The starting design is a nanobody that, as modelled, lies against a mostly loop-built surface of a serine hydrolase domain-containing protein from Erysiphe. Every structure and binding outcome here is a prediction, with no measured affinity behind it.

Target sequence: MANQAILPRIAMFHGGGSTPQIFETQCKALHQHLSSKFEFVYFGAPFESAPGAGVLPFFTFEEWGPYLNWYMKDDNGEEYPDGTAGNYDDEEGIERVLRMMRDTGPGGKWVGCLGFSQGTRLVGGLLKWQQLRRDKNVVTEENVDLQFGVLCMGAGQPMTSTVPESASIYSFSLS

Starting nanobody: EVQLVESGGGLVQAGGSLRLSCVASGIILEDDQMAWYRQPPGNERDWVATIYEDYTEYADSVKGRFTVSRDNAKNTLYLQMNSLEPEDTATYYCWDEENEIWGQGTLVTVSS

Predicted complex (target, then binder):
């Protein structure tokens, strides 16, 4: 097809205790309405967990597992705000999410993101990351230009960053 | 106030069995999705088993050896642990998905 249009992309973030495949299945109606206008890319969280609310009994572990979570727990059972497991050698908050988007490869510009439940915290984190850099006139990722975020049934704080030099550079952009 | 209190941990030899209990107060345990997690010494808290209504799911590492159940009249969640291995040594936690609360944990030590 000599004239295939490259569709703008929307990053899709599942809830805790779910998977990108479960979330894609749950979003079938959205695809029927919008797939000619956007490419929807479903990202999987890095940590295994219990199934989340609404997953059982429809999405069994044998068929759909392991279930995935964006946040690990510390020794007190509390989340690390950047989504790591408290081991800063491996995972890096919102910069990890941006790396996952970049690693998807060439394609349309990232124009939006959508999250369900825990996944809304990634949406909030990406929008905050982008707004802070725009407010300071700092160059952002060329292919990321988020125009909107959709937060479905979300609560909690936006995901933060643990990458000190990236956060430091953008945090020191005084206006 | 909502509370979850685990008990039944202890020292057991490899190949042995233990049954853990989690007594809930301030909630009706029957209505909620409940889970067991465990935290091996120096490690992250790992999912073990989940029960919701009559449905159960298990992590691969415990499937076939552990059984989650509950007694709604006693408002108590159970974890029956059979064929215990030293790798099962951990503090075991009860988790209520809807209320997002943990119990205090009960220590299980499996000696070789």
């Amino acid at each position: 097809m000599a004239n295939q249009a490259i569709l703008p992309r929307i990053a899709m973030f599942h809830g805790g205790g779910s998977t990108p495949q479960i979330f894609e299945t749950q979003c079938k109606a959205l695809h029927q309405h919008l797939s000619s206008k956007f490419e929807f890319v479903y990202f999987g969280a890095p940590f295994e967990s219990a199934p989340g609310a609404g997953v059982l009994p429809f999405f069994t572990f044998e068929e759909w597992g392991p279930y995935l979570n964006w946040y690990m727990k510390d020794d007190n059972g509390e989340e690390y705000p950047d989504g790591t497991a408290g081991n800063y050698d491996d995972e890096e908050g919102i910069e990890r999410v941006l790396r996952m988007m970049r690693d998807t490869g060439p394609g349309g510009k990232w124009v939006g993101c959508l999250g369900f439940s825990q996944g809304t915290r990634l949406v909030g984190g990406l929008l905050k990351w982008q707004q802070l850099r725009r407010d300071k006139n700092v160059v952002t990722e060329e292919n990321v230009d988020l125009q909107f975020g959709v937060l479905c049934m979300g609560a909690g704080q936006p995901m933060t960053s643990t990458v000190p030099e990236s956060a430091s550079i953008y945090s020191f952009s005084l206006s | 106030e909502v509370q979850l209190v685990e008990s039944g941990g202890g020292l057991v030899q490899a190949g042995g069995s233990l049954r853990l209990s989690c007594v809930a107060s301030g909630i009706i345990l029957e209505d909620d999705q409940m889970a067991w997690y465990r935290q091996p010494p120096g490690n992250e808290r790992d999912w073990v088993a989940t029960i919701y209504e009559d449905y159960t799911e298990y992590a691969d590492s415990v499937k076939g050896r552990f059984t989650v159940s509950r007694d709604n009249a006693k408002n108590t969640l159970y974890l029956q642990m059979n064929s215990l291995e030293p790798e099962d040594t951990a503090t075991y936690y009860c988790w209520d998905e809807e209320n997002e609360i943990w119990g205090q944990g009960t220590l299980v030590t499996v000696s070789s």

Numbering runs sequentially along each chain, not by an antibody scheme. The nanobody's framework supplies much of the contact: Trp47 lies against target Ser49, Ala50, Pro51 and Phe61, while Gln39 and Arg45 hydrogen-bond to target Asp75. In CDR1, Gln33 bonds to the backbone of target Pro51, and CDR2 covers a hydrophobic patch around target Leu56, Pro57 and Phe61. Each variant is compared with the parent sequence, the best design up to that point, and all swaps are in the nanobody.

## Variant 1: positions 28, 55 and 97

Three swaps come together: isoleucine 28 to leucine in CDR1, tyrosine 55 to isoleucine in CDR2 and glutamate 97 to glutamine in CDR3. Ile28 has no lasting target contact, Tyr55 rests on target Pro57, and Glu97 grazes target Pro51, Gly52 and Ala53.

The variant scores above the start and becomes the parent sequence. Ile55 touches both target Leu56 and Pro57, and nanobody Trp47 gains contact with target Glu48. Leu28 and Gln97 still make little or no contact. An aliphatic side chain plausibly suits the leucine and proline, but the swaps cannot be credited separately.

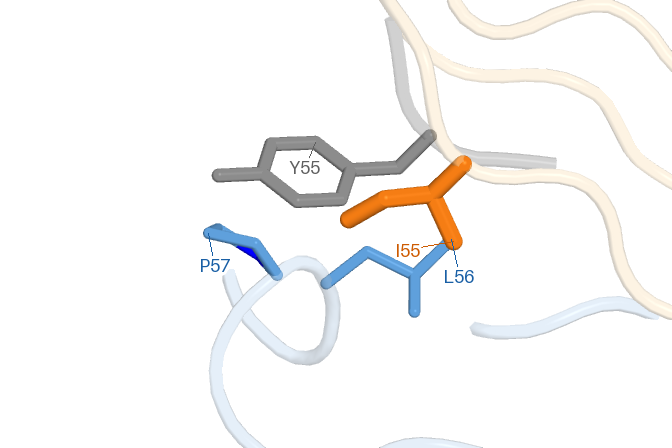
Tyrosine 55 to isoleucine beside target Leu56 and Pro57, with the old side chain gray, the new one orange and target residues blue. Only one of the repeated predictions is pictured each time, with dashes for its possible hydrogen bonds; the discussion ignores those that don't recur across predictions.

## Variant 2: position 55

Isoleucine 55, which contacts target Leu56 and Pro57, changes to threonine.

This swap is predicted to weaken binding. Thr55 keeps both neighbors, though nanobody Trp47 loses target Glu48. Threonine branches like isoleucine but is smaller and carries a hydroxyl, so it probably offers this patch less nonpolar surface.

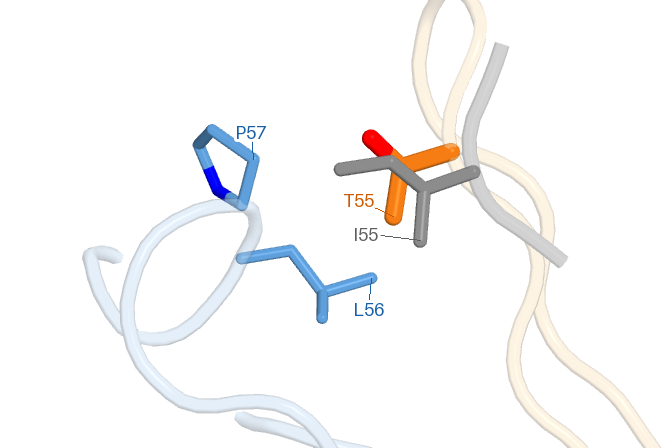
Isoleucine 55 to threonine, with target Leu56 and Pro57.

## Variant 3: position 52

In CDR2, the swap is tyrosine 52 to isoleucine. The tyrosine lies against target Leu56.

The variant scores far below the parent sequence. Ile52 still reaches Leu56, but nanobody Ile55 no longer does, and Trp47 loses target Glu48. Hydrophobicity alone seems insufficient: the broad ring may both cover the leucine and brace the CDR2 loop.

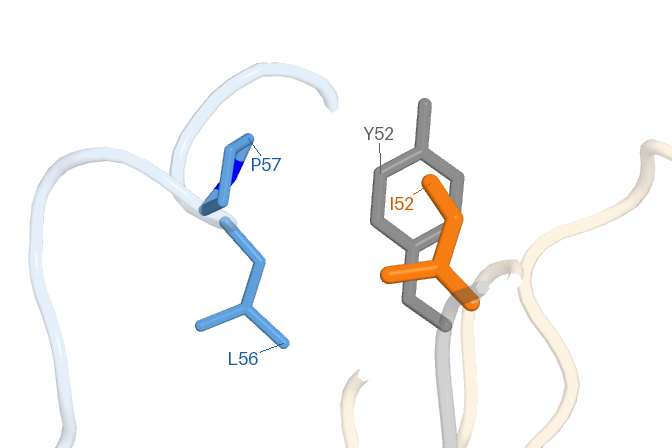
Tyrosine 52 to isoleucine, with target Leu56 and Pro57.

## Variant 4: position 57

Next comes glutamate 57 to tyrosine, also in CDR2. The glutamate touches target Leu56, Thr60, Phe61 and Tyr67, hydrogen-bonding to Tyr67 and the Phe61 backbone.

Affinity is expected to drop sharply. Tyr57 retains Leu56 and Phe61 without the hydrogen bonds. Nanobody Trp47 loses target Pro51, and Ile55 loses both its partners, although Glu44 gains target Ala85 and Tyr52 gains target Pro57. This rearrangement suggests that the ring is too bulky and displaces its neighbors.

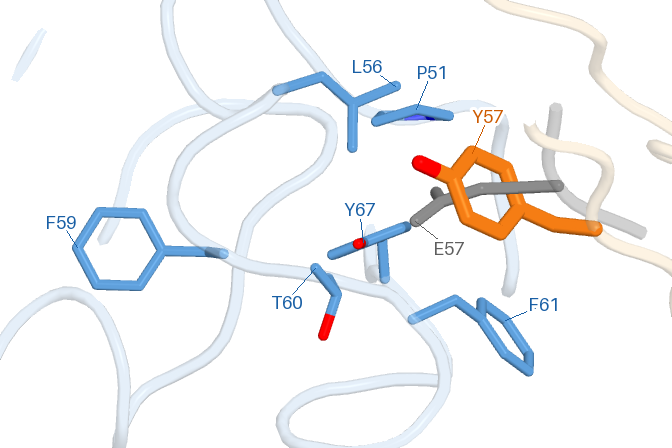
Glutamate 57 to tyrosine among target Pro51, Leu56, Phe59, Thr60, Phe61 and Tyr67.

## Variant 5: positions 33, 58 and 59

This variant combines glutamine 33 to tyrosine, tyrosine 58 to tryptophan and alanine 59 to leucine. Gln33 bonds to the target Pro51 backbone, while in CDR2 Tyr58 brushes target Phe61 and Ala59 brushes target Glu48.

The combination is predicted to destabilize the complex severely, and no reliable binding arrangement emerges. All three side chains grow and Gln33's amide disappears, so crowding or a lost bond could be responsible.

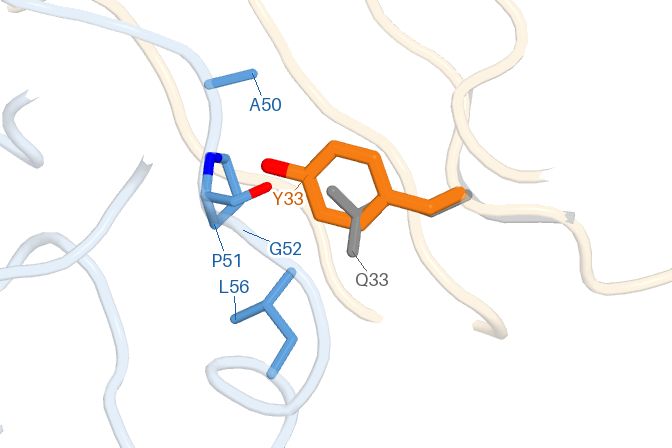
Glutamine 33 to tyrosine, laid onto the earlier design's pose, with target Ala50, Pro51, Gly52 and Leu56.

## Variant 6: position 55

The swap is isoleucine 55 to valine, at the contact with target Leu56 and Pro57.

The result is expected to be a weaker binder. Val55 keeps Leu56 but loses Pro57, and nanobody Trp47 again loses target Glu48. Valine is nonpolar but one carbon shorter, so together with threonine it suggests that isoleucine's reach matters.

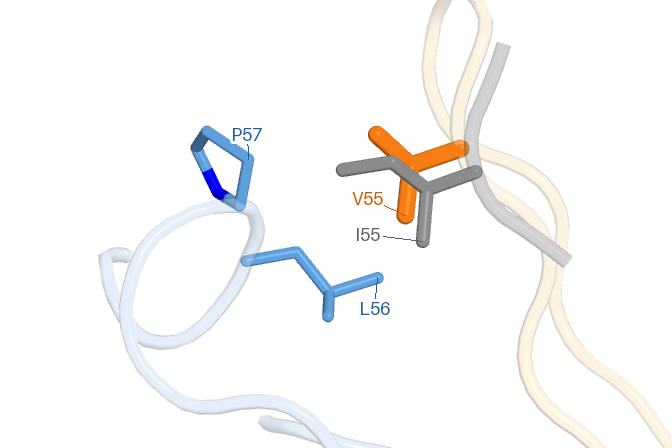
Isoleucine 55 to valine, with target Leu56 and Pro57.

## Variant 7: position 52

Here tyrosine 52, which rests on target Leu56, changes to asparagine.

Binding is predicted to weaken greatly. Asn52 only skims the leucine, as might be expected of a short polar group. With isoleucine also faring badly, the ring's size and shape appear important.

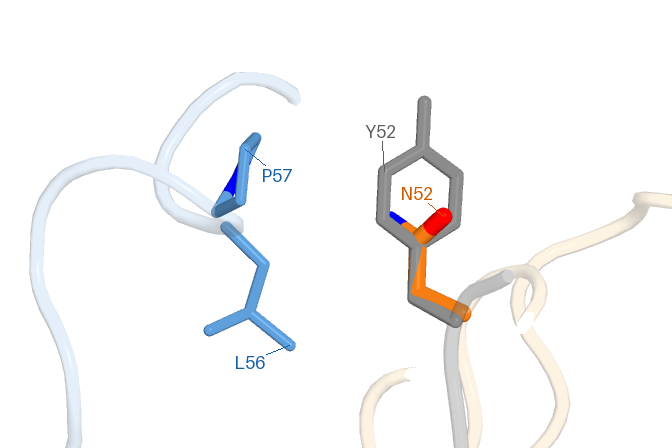
Tyrosine 52 to asparagine, with target Leu56 and Pro57.

## Variant 8: positions 55, 56 and 97

The swaps are isoleucine 55 to valine, threonine 56 to proline and glutamine 97 to glutamate. Ile55 contacts target Leu56 and Pro57, nanobody Thr56 has no consistent partner, and Gln97 grazes target Pro51 and Ala53.

This variant scores far below the parent sequence and cannot be placed on the target with confidence. Valine alone cost less, so the other swaps probably add to the loss. Proline could distort CDR2, and glutamate restores a charge near the interface.

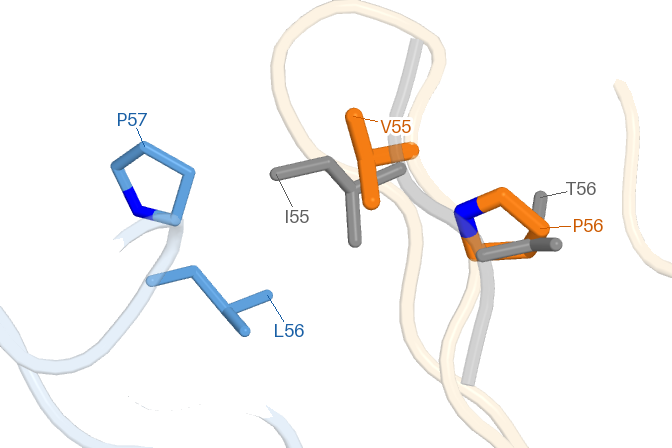
Isoleucine 55 to valine and threonine 56 to proline, with target Leu56 and Pro57.

## Variant 9: position 35

In CDR1, alanine 35 changes to tryptophan. The alanine lies just within reach of target Ala50.

A large loss of affinity is expected, and the binding arrangement becomes uncertain. Whatever gap lies beside the alanine is probably much too small for an indole ring.

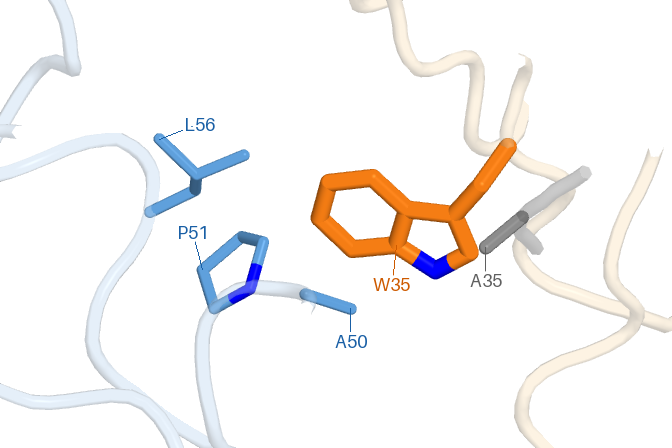
Alanine 35 to tryptophan, with target Ala50, Pro51 and Leu56.

## Variant 10: position 57

This swap is glutamate 57 to phenylalanine, replacing the side chain that touches target Leu56, Thr60, Phe61 and Tyr67 and bonds to the last two.

It is predicted to destabilize the complex heavily, leaving no dependable model of the contacts. Phenylalanine and tyrosine share a rigid ring, which points to bulk as a likely problem despite the hydrophobic surroundings.

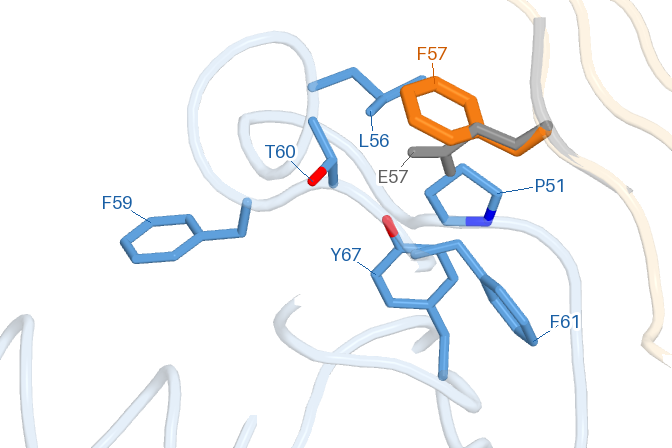
Glutamate 57 to phenylalanine, laid onto the earlier design's pose, among target Pro51, Leu56, Phe59, Thr60, Phe61 and Tyr67.

## Variant 11: position 35

Alanine 35, in marginal contact with target Ala50, changes to asparagine.

The swap is predicted to strengthen binding and enters the parent sequence. Asn35 sits against Ala50, nanobody Gln97 now hydrogen-bonds to the target Pro51 backbone, and Glu44 reaches target Ala85. A modest increase in size seems to fill space that tryptophan overfills, and may help settle nearby side chains.

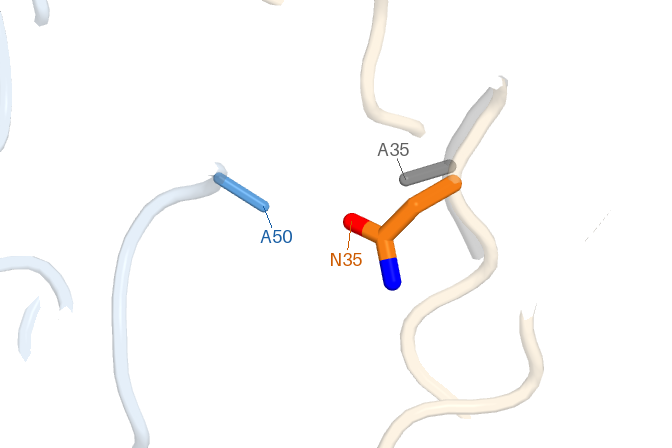
Alanine 35 to asparagine, with target Ala50.

## Variant 12: positions 50, 52 and 58

Three CDR2 swaps are combined: threonine 50 to arginine, tyrosine 52 to histidine and tyrosine 58 to glutamate. Thr50 contacts target Pro51, Tyr52 covers target Leu56, and Tyr58 brushes target Phe61.

The variant is expected to be a much weaker binder, with no trustworthy placement. Charged or more polar groups now face a largely nonpolar surface, a plausible mismatch, though no single swap can be blamed.

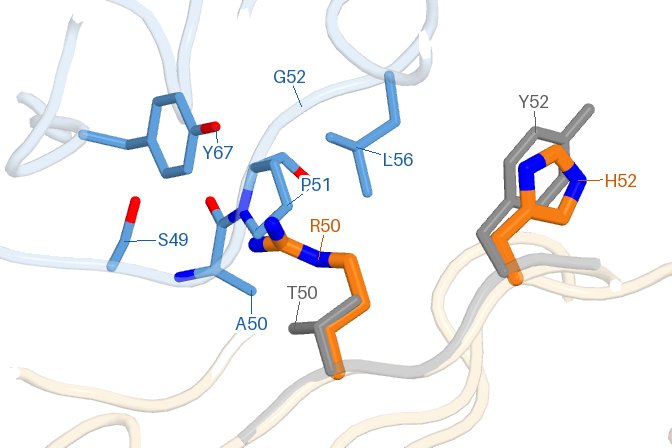
Threonine 50 to arginine and tyrosine 52 to histidine, laid onto the earlier design's pose, with target Ser49, Ala50, Pro51, Gly52, Leu56 and Tyr67.

## Variant 13: positions 33, 57 and 59

This set is glutamine 33 to phenylalanine, glutamate 57 to tyrosine and alanine 59 to lysine. Gln33 bonds to the target Pro51 backbone. Glu57 touches target Leu56, Thr60 and Phe61, bonding to the Phe61 backbone, and Ala59 grazes target Glu48 and Phe61.

It scores far below the parent sequence, even though new contacts form. Both rings lie on target Pro51 and Leu56, Lys59 makes a salt bridge with target Glu48, and nanobody Glu44 bonds to target Thr84. However, the backbone bonds from positions 33 and 57 vanish, and nanobody Asn35 and Tyr37 both lose target Ala50, including Tyr37's hydrogen bond. The added contacts apparently cannot make up for disturbing the center of the interface.

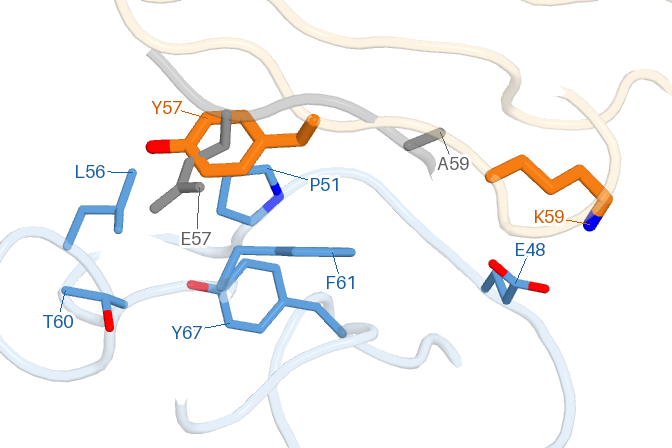
Glutamate 57 to tyrosine and alanine 59 to lysine, with target Glu48, Pro51, Leu56, Thr60, Phe61 and Tyr67.

## Variant 14: positions 50, 58 and 59

The swaps are threonine 50 to tryptophan, tyrosine 58 to leucine and alanine 59 to leucine. Thr50 meets target Pro51, Tyr58 and Ala59 lightly touch target Phe61, and Ala59 also grazes target Glu48.

Together they are expected to reduce affinity greatly, and the complex cannot be modelled reliably. Tryptophan may crowd Pro51, but its effect is inseparable from that of the leucines.

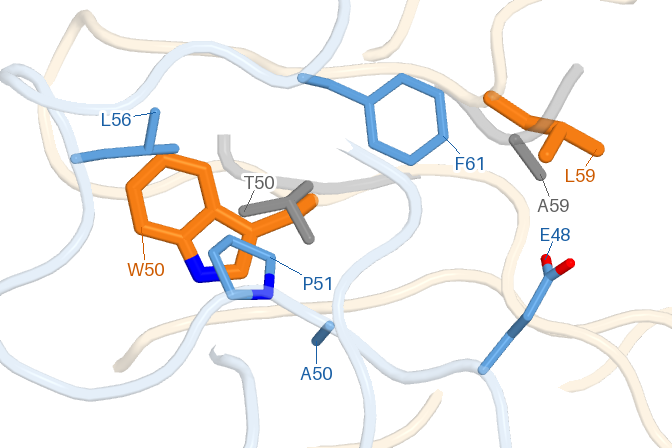
Threonine 50 to tryptophan and alanine 59 to leucine, with target Glu48, Ala50, Pro51, Leu56 and Phe61.

## Variant 15: positions 52, 57 and 97

This variant carries tyrosine 52 to leucine, glutamate 57 to alanine and glutamine 97 to alanine. Tyr52 covers target Leu56, Glu57 spans target Leu56, Thr60 and Phe61, and Glu57 and Gln97 bond to the backbones of target Phe61 and Pro51 respectively.

Much weaker binding is predicted. Leu52 keeps Leu56, Ala57 touches only Phe61, and Ala97 loses steady contact. Removing the ring, some packing and the backbone bonds at once probably leaves too little support.

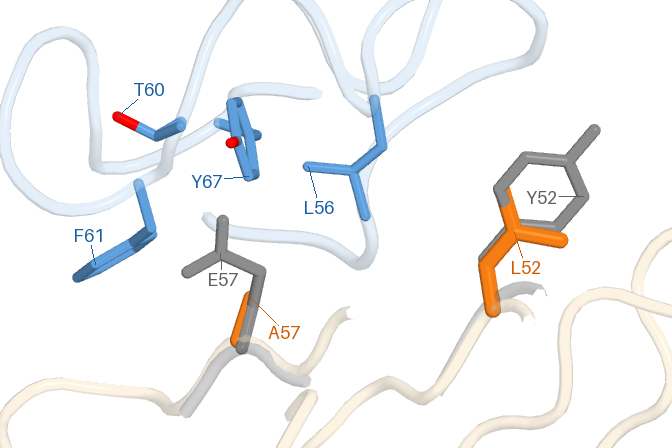
Glutamate 57 to alanine and tyrosine 52 to leucine, with target Leu56, Thr60, Phe61 and Tyr67.

## Variant 16: positions 34, 57 and 98

The swaps are methionine 34 to isoleucine in CDR1, glutamate 57 to valine, and glutamate 98 to aspartate in CDR3. Only Glu57 has steady target contacts, touching Leu56, Thr60 and Phe61 and bonding to the Phe61 backbone.

The combination is predicted to stabilize the complex and becomes the parent sequence. Val57 contacts target Pro51 and Phe61, so glutamate's hydrogen bond is dispensable in this setting. Nanobody Tyr37 and Trp95 gain target Lys73, and Arg45 gains target Asn76, while Asp60 loses Phe61. Compact valine may fit where aromatic rings crowd. Ile34 and Asp98 make no steady contact but could contribute indirectly.

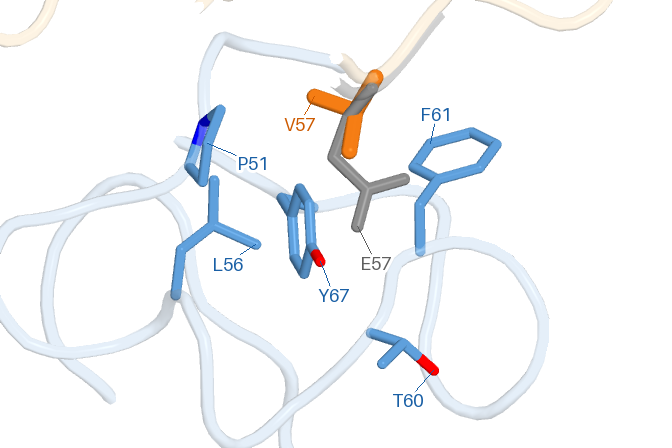
Glutamate 57 to valine among target Pro51, Leu56, Thr60, Phe61 and Tyr67.

## Variant 17: positions 35, 55 and 57

This variant joins asparagine 35 to tyrosine, isoleucine 55 to asparagine and valine 57 to methionine. In the current parent sequence, Asn35 only grazes target Ala50, Ile55 contacts target Leu56 and Pro57, and Val57 contacts target Pro51 and Phe61.

It scores far below the parent sequence, with no convincing placement. A large ring at 35 and a small polar group at 55 echo earlier losses, while methionine's own effect is unknown.

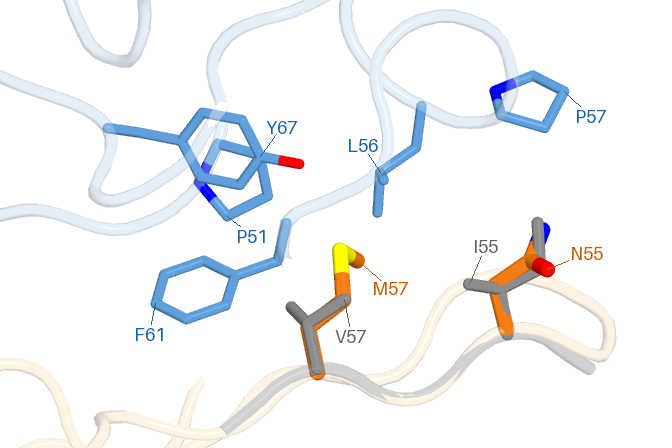
Valine 57 to methionine and isoleucine 55 to asparagine, laid onto the earlier design's pose, with target Pro51, Leu56, Pro57, Phe61 and Tyr67.

## The final design and the target's preferences

Variant 16 is the best design overall, scoring far above the start with a confidently predicted interface. It carries Leu28, Ile34, Asn35, Ile55, Val57, Gln97 and Asp98.

Final nanobody: EVQLVESGGGLVQAGGSLRLSCVASGILLEDDQINWYRQPPGNERDWVATIYEDITVYADSVKGRFTVSRDNAKNTLYLQMNSLEPEDTATYYCWDQDNEIWGQGTLVTVSS

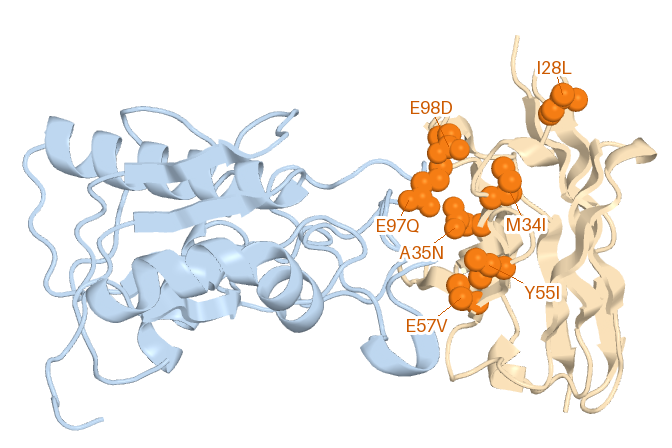
The final complex, with the target pale blue, the nanobody pale orange and side chains that differ from the start as orange spheres.

The predictions favor keeping close contact with the target's Ala50–Pro51 loop. Nanobody Gln33, Tyr37 and Gln97 hydrogen-bond to its backbone, while Trp47 and Thr50 lie against it. Nearby, position 35 does best with the modestly sized asparagine. A second anchor joins nanobody Gln39, Glu44, Arg45, Trp95 and Trp102 to the target stretch from Met72 to Gly77, although these positions are never varied.

Against target Leu56, Pro57 and Phe61, the predictions favor closely fitted hydrophobic side chains in the nanobody: the tyrosine ring at 52, isoleucine at 55 and, with support only from a combined variant, valine at 57. They disfavor smaller replacements at 52 and 55 and aromatic rings at 35 and 57. Variants that enlarge 33, 50 or 59 also fare badly, though always alongside other swaps. Above all, they argue against adding bulk or a new salt bridge at the expense of the fit around target Ala50 and Pro51.